The target is an At2g35280-like TPR domain-containing protein from Musaceae: MPRREERVKTAMTTMATDIDSLPQDLLVELCVSIVSSSPTSREDIMRLRALCRRFREASKGRKVGQCMPVRRERVFRWLDADGYFAFLRSCAECDNLEASLILGLDEVYNQKRKSLGQHHLYKAMKGGHRVAEYTLGIILFQDLQTQQLGVKILNKLAAMDLPGAPSAHESLISGDVIIATCRSEAASYL

The starting design is a 65-residue helical minibinder: MSFEEWHEKYGDGRSQVIVKITFKVVNEDKSPEEQERELIERLEETGMSSEEARESAKILMANFA

This is the structural model for those sequences.
Amino acid sequence: MPRREERVKTAMTTMATDIDSLPQDLLVELCVSIVSSSPTSREDIMRLRALCRRFREASKGRKVGQCMPVRRERVFRWLDADGYFAFLRSCAECDNLEASLILGLDEVYNQKRKSLGQHHLYKAMKGGHRVAEYTLGIILFQDLQTQQLGVKILNKLAAMDLPGAPSAHESLISGDVIIATCRSEAASYL
Amino acid sequence: MSFEEWHEKYGDGRSQVIVKITFKVVNEDKSPEEQERELIERLEETGMSSEEARESAKILMANFA
């Protein structure tokens, strides 16, 4: 009978081979599914990285960082702000729109680095983030030299068609709700 | 050079003026090539050398266009 150490090594090798039989795209999608649905996404991603090399590589995939639910990490921000913002920067590099929004808001309003924050807000807006679009629209509106561009952005946001908005009256009401929701949500991150 | 590195070179005050110009230029209904040429001209008007303006315009177009 093989020694216990040899049996453990054999089991680990067999498990690694079974994982290697799965397409890498499926491993990435599994990581995305876990981080998107878990209340402990950061802890779960660290566990995935410890399983094997293929999972470690899959968990570092661009789509995983893009889908990370950064808003759920508010307690992390309170405990370790520097760590939280480093985490946000890594997600923003993966085109995580909410991470770019939070970074941009902080840079404009807390760090007083307006042009740097405008860059992050612009990236989030280009990716389709409504709150970033609202925020950038307001910033541009407040400057007389860009005021018309700010108005253009805010009008586009307010005129946006929503699923289940069948009439012009409901679209107008939806536009007011969109603007009010964006204002409230932007304020919640400051 | 990243936009963040570019920003540190110019400081936030000057960068705000330049980013404002950039937003106006990239939202014109022109080709990216025409936008970049216009951006170079406007940056030179702020006191940049021709070489500095060309390098900055490439960075700004990559990040805002």

The site includes a target helix carrying S115, L116, H119 and Y122, the basic R113 and K114 at its start, a polar loop bearing D143, Q145 and T146, and the nonpolar L140 and L149. Below, residues numbered above 100 are the target's, and the rest are the binder's. All structures and outcomes here are computed, not measured. Each trial alters the current lead, initially the starting design.

## Trial 1

What's the likely effect of H7Y, S15N and F64V?

Prediction: Likely a large loss in binding. In the current lead, H7 hydrogen-bonds to S115, binder S15 grazes that same serine, and F64 rests against H119 and Y122. Valine may be too small to replace the ring, but the variant has no reliable pose to inspect.

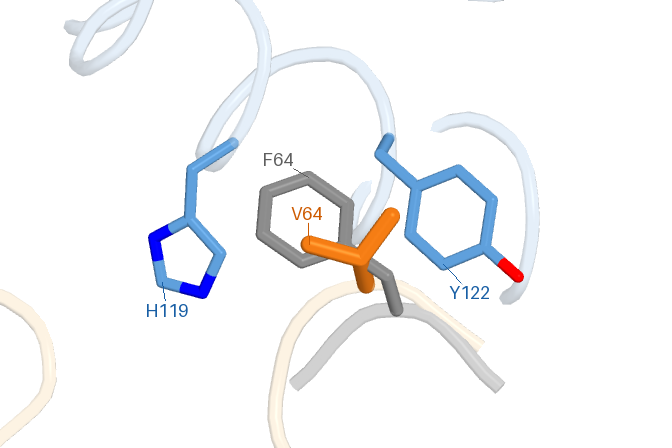
F64V overlaid on the earlier pose, with the old side chain gray, the new one orange, and target residues H119 and Y122 blue. Dashes in these pictures mark polar contacts in a single prediction; the description keeps to bonds found in a majority of the models.

## Trial 2

What is the net effect of S15A and F23L on binding?

Prediction: A net gain, and both mutations carry forward. A15 still only brushes S115. Further along helix 2, F23 touches Q118, Y122, L136 and L140, whereas L23 keeps just Y122. N27 gains a hydrogen bond to Y122, perhaps because leucine leaves room, while D12 loses one to the K114 backbone.

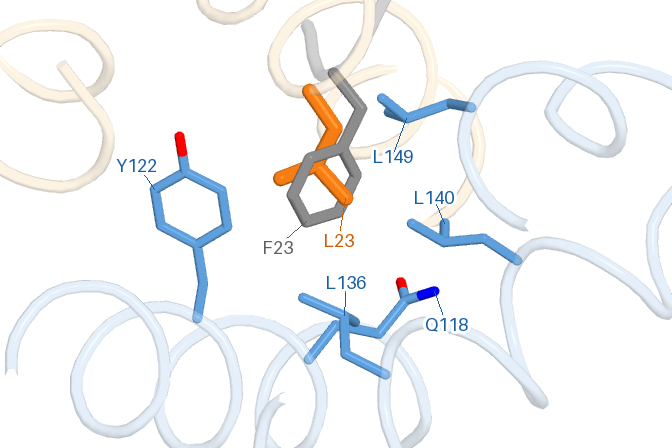
F23L among Q118, Y122, L136 and L140.

## Trial 3

Would F3N and D12V strengthen the binder's grip?

Prediction: No, they weaken it greatly. F3 normally lies against L116 and H119, while D12 touches R113 and hydrogen-bonds to S115. No dependable pose emerges, plausibly because both a nonpolar surface and a hydrogen-bond acceptor disappear.

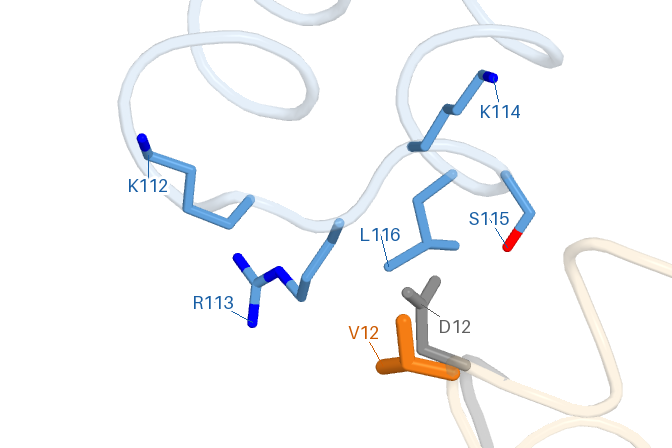
D12V overlaid on the earlier pose, near R113 and S115.

## Trial 4

What are F3N, L23S and F64V likely to do?

Prediction: Likely weaken binding sharply. The original side chains together cover L116, H119 and Y122. Each replacement is smaller and two are polar, which probably uncovers this helix face, though the variant cannot be placed with confidence.

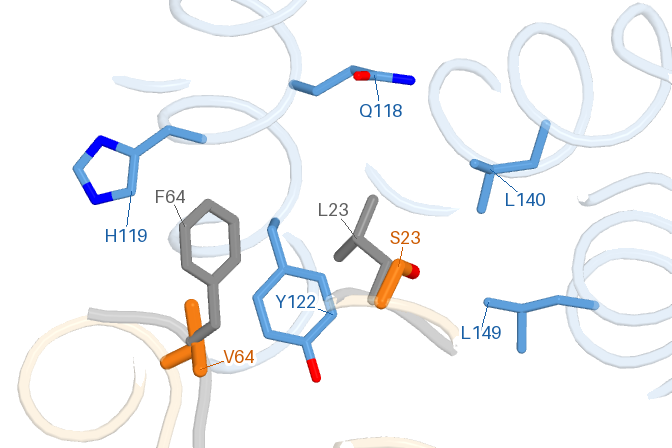
F64V and L23S on the earlier pose, beside H119 and Y122.

## Trial 5

What is the net effect of giving the current lead H7K and F64M?

Prediction: A large net loss. H7 sits against S115 and L116, and F64 against H119 and Y122. Flexible chains may fit these spots less well than flat rings, but the new contacts are uncertain.

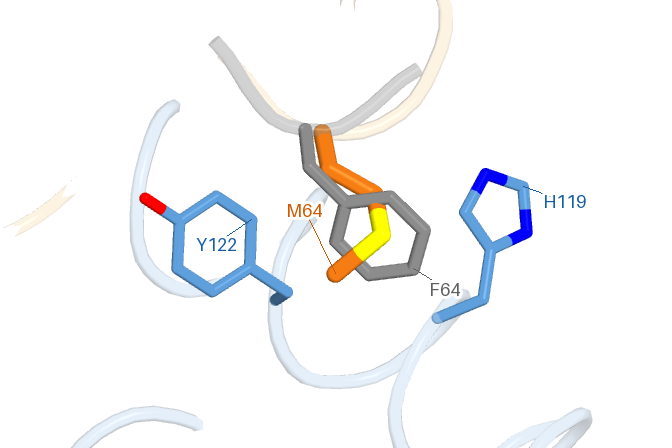
F64M on the earlier pose, next to H119 and Y122.

## Trial 6

Would L23Y and N63A tighten the hold on the target?

Prediction: No, they loosen it considerably. Y23 keeps Y122, reaches L140 and L149, and hydrogen-bonds to Q118. A63 bonds to H119 through its backbone, replacing the N63 bond. Elsewhere, gains include an E8 salt bridge with R113, but the N27–Y122 and K20–Q145 hydrogen bonds vanish. These mixed changes do not readily explain so large a loss.

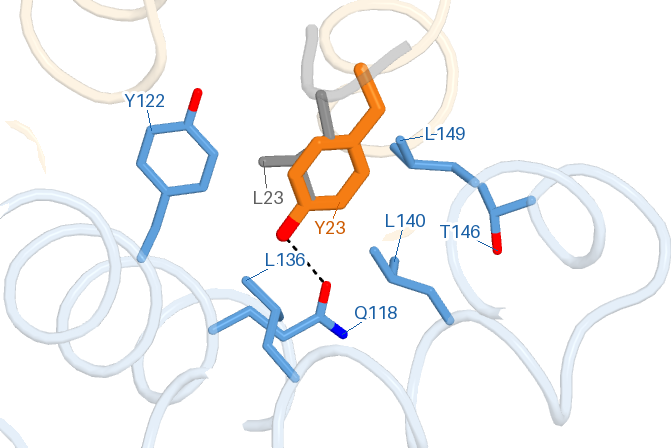
L23Y with Q118, Y122, L140 and L149.

## Trial 7

What's the likely effect of D12L and F64W?

Prediction: Likely a steep drop in binding. Leucine cannot reproduce the hydrogen bond from D12 to S115, and tryptophan may be too bulky where F64 meets H119 and Y122. Without a trustworthy pose, both reasons remain inferences.

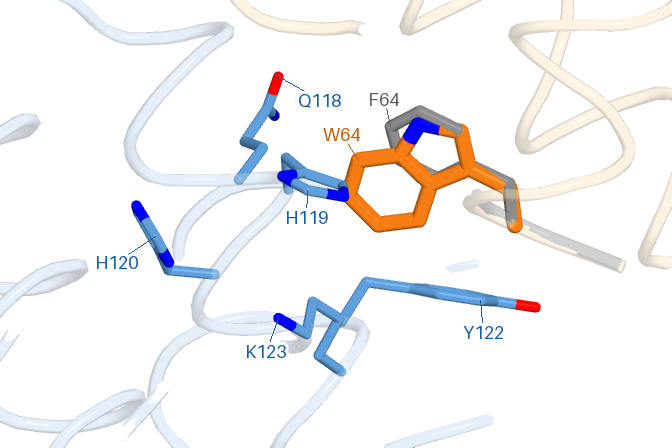
F64W laid onto the earlier pose, by H119 and Y122.

## Trial 8

Where does binding end up with F3Q, D12V and A15L?

Prediction: At a large net loss. The binder adopts a different pose, with Q3 hydrogen-bonding to Q147, V12 against Y109 and L15 against Q142. These positions previously face the stretch from R113 to H119, suggesting that the original contacts help set the binder's orientation.

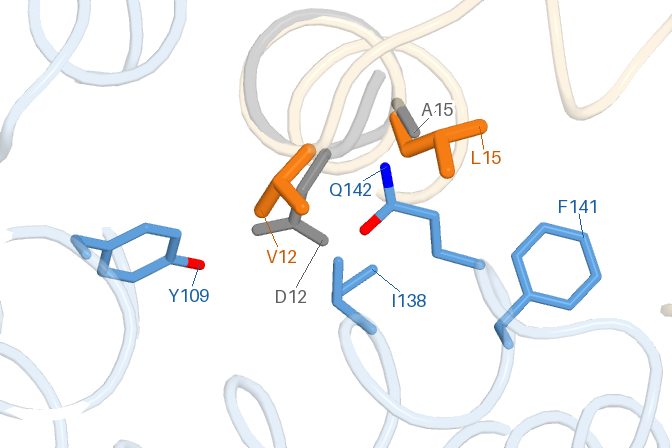
D12V and A15L near Y109 and Q142, with the old binder laid onto the new pose.

## Trial 9

Would Q16A, K20F and F64Y improve the grip?

Prediction: No, it becomes far weaker. Q16 normally touches K114, K20 forms a salt bridge with D143 and a hydrogen bond to Q145, and F64 meets H119 and Y122. No convincing pose remains, and the three effects cannot be separated.

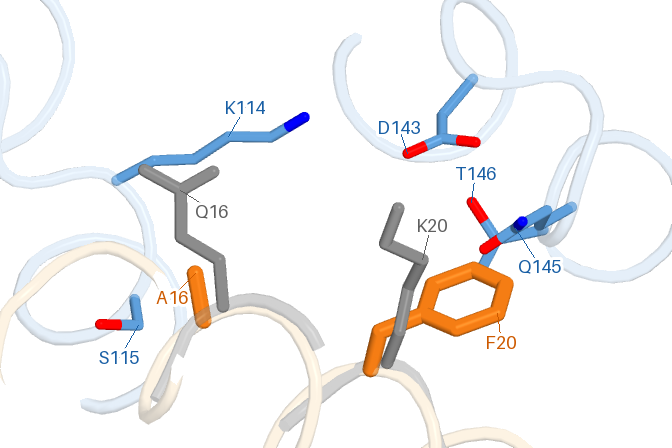
K20F and Q16A on the earlier pose, with K114, D143 and Q145.

## Trial 10

What is likely to follow from F3Q and F64L?

Prediction: Likely a major loss in binding. The two phenylalanines meet H119 from helices 1 and 4. Removing both rings may strip away support around that histidine, although the variant's placement is unresolved.

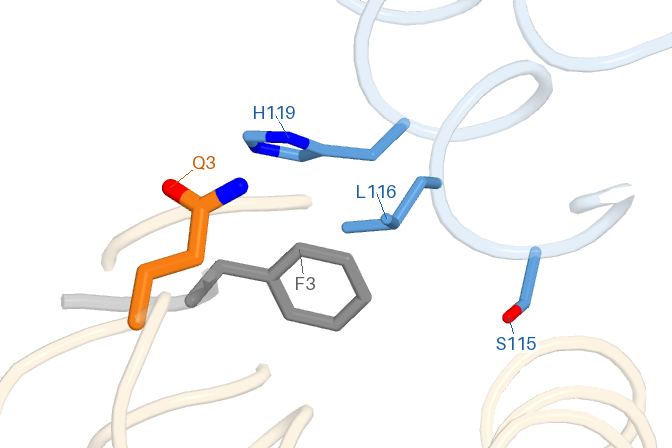
F3Q on the earlier pose, beside L116 and H119.

## Trial 11

What is the net effect of K20G and I59V?

Prediction: A net gain in binding, so this becomes the current lead. Glycine gives up the lysine's bonds to D143 and Q145 and only skims T146. Position 59, in helix 4, has no steady target contact before or after. The contacts leave the gain unexplained, but the salt bridge appears dispensable.

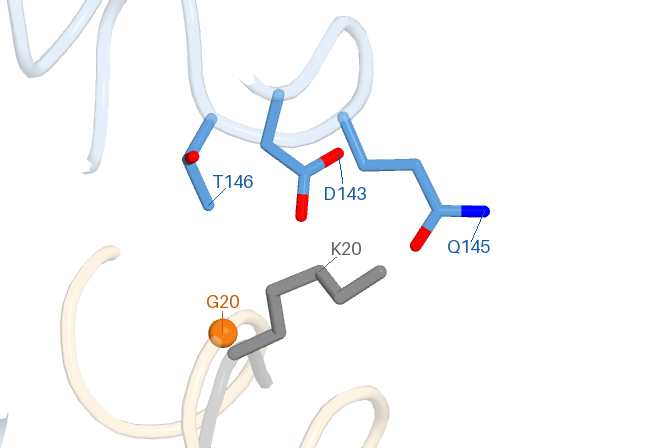
K20G facing D143, Q145 and T146.

## Trial 12

Would H7F, V19Q and F64Y strengthen binding?

Prediction: No, they weaken it substantially. Q19 adds hydrogen bonds to S115 and Q118 where valine simply touches S115. However, F7 lacks the histidine's bond to S115, and Y64 keeps Y122 but loses H119. D12 trades its S115 side-chain bond for backbone bonds, and N63 stops bonding to H119. The new bonds apparently fail to compensate.

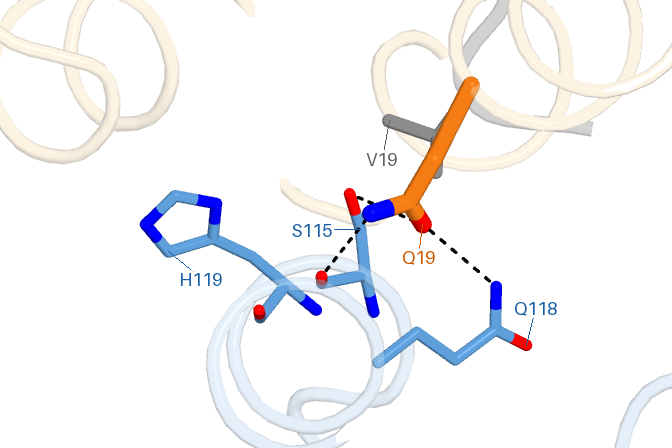
V19Q alongside S115, Q118 and H119.

## Trial 13

What's the likely effect of F3Q with H7V?

Prediction: Likely much weaker binding. F3 and H7 both lean on L116 from helix 1, and H7 also bonds to S115, which a valine side chain cannot do. This helix may lose its footing, though no reliable pose is available to confirm that.

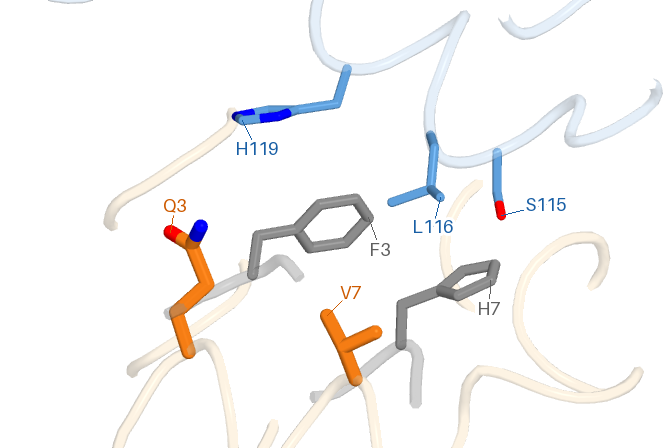
H7V and F3Q on the earlier pose, near S115, L116 and H119.

## Trial 14

What is the net result of D12E, G20N and K24L?

Prediction: A net gain in binding, and all three carry forward. E12 keeps the S115 hydrogen bond and adds bonds to the K114 and S115 backbone. Its longer reach may help, since the exposed backbone NH groups at a helix start suit a carboxylate. Unlike glycine, N20 hydrogen-bonds to D143 and Q145. L24 gives up the lysine's bond to the Q145 backbone, retains T146 and adds nonpolar L149. Any of the three could contribute.

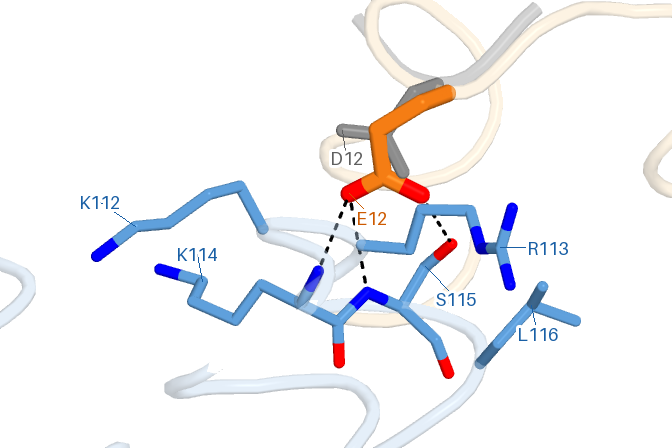
D12E beside R113, K114 and S115.

## Trial 15

Would V17E, N20P and L23M give a firmer grip?

Prediction: No, binding stays roughly where it is, and the current lead stands. Position 17 loses a glancing contact with Q145, and proline drops the N20 bonds to D143 and Q145. M23 adds L136 and L140 to leucine's contacts with Q118 and Y122, possibly offsetting those losses.

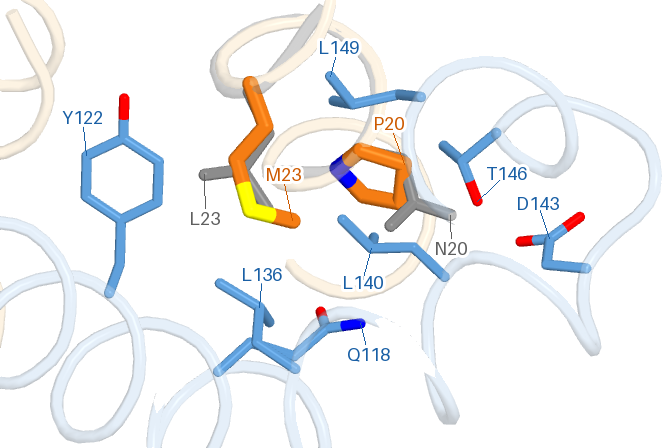
L23M and N20P with Y122, L136, L140 and D143.

## Trial 16

What are E4Y, N20G and F64Q likely to do?

Prediction: Likely reduce binding greatly. E4 only grazes H119 and H120, N20 bonds to the polar loop, and F64 covers H119 and Y122. The variant's pose is uncertain. Since glycine at 20 is tolerated in trial 11, suspicion falls more on F64Q, though E4Y cannot be excluded.

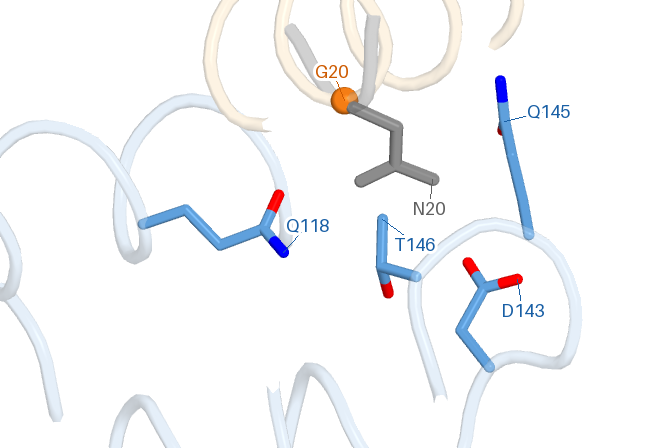
N20G on the earlier pose, near D143, Q145 and T146.

## What the target wants

The best design comes from trial 14 and carries D12E, S15A, K20N, F23L, K24L and I59V: MSFEEWHEKYGEGRAQVIVNITLLVVNEDKSPEEQERELIERLEETGMSSEEARESAKVLMANFA

Its interface is confidently modelled, and it is predicted to bind far better than the start.

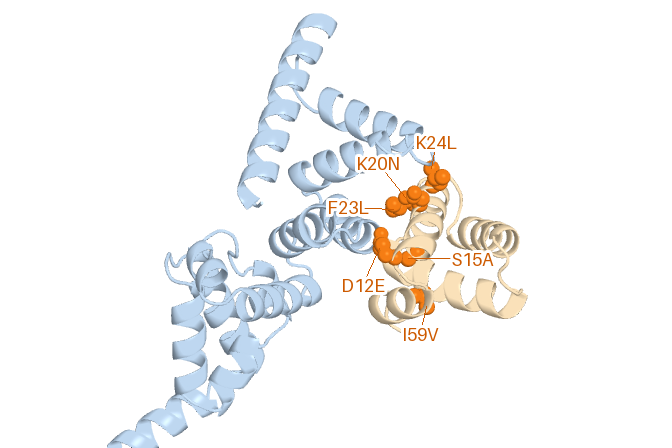
The final complex, with the target pale blue, the binder pale orange and the side chains that differ from the start as orange spheres.

The predictions favor phenylalanines at binder positions 3 and 64, covering L116, H119 and Y122, with histidine at 7 and an acidic residue at 12 hydrogen-bonding around S115. Along helix 2, they favor alanine at 15 and medium-sized nonpolar side chains at 23 and 24, facing Y122 and L149. Asparagines at 27 and 63 bond to Y122 and H119. Position 20 is more forgiving: asparagine bonds to the polar loop, but no salt bridge seems necessary.

The predictions disfavor polar residues at 3, nonpolar residues at 12, and every tested replacement of H7 or F64, even aromatic ones. Because these mutations always come in combinations, each position's role is an inference. Added contacts alone are a poor guide, as they can accompany much weaker predicted binding when existing hydrogen bonds are lost.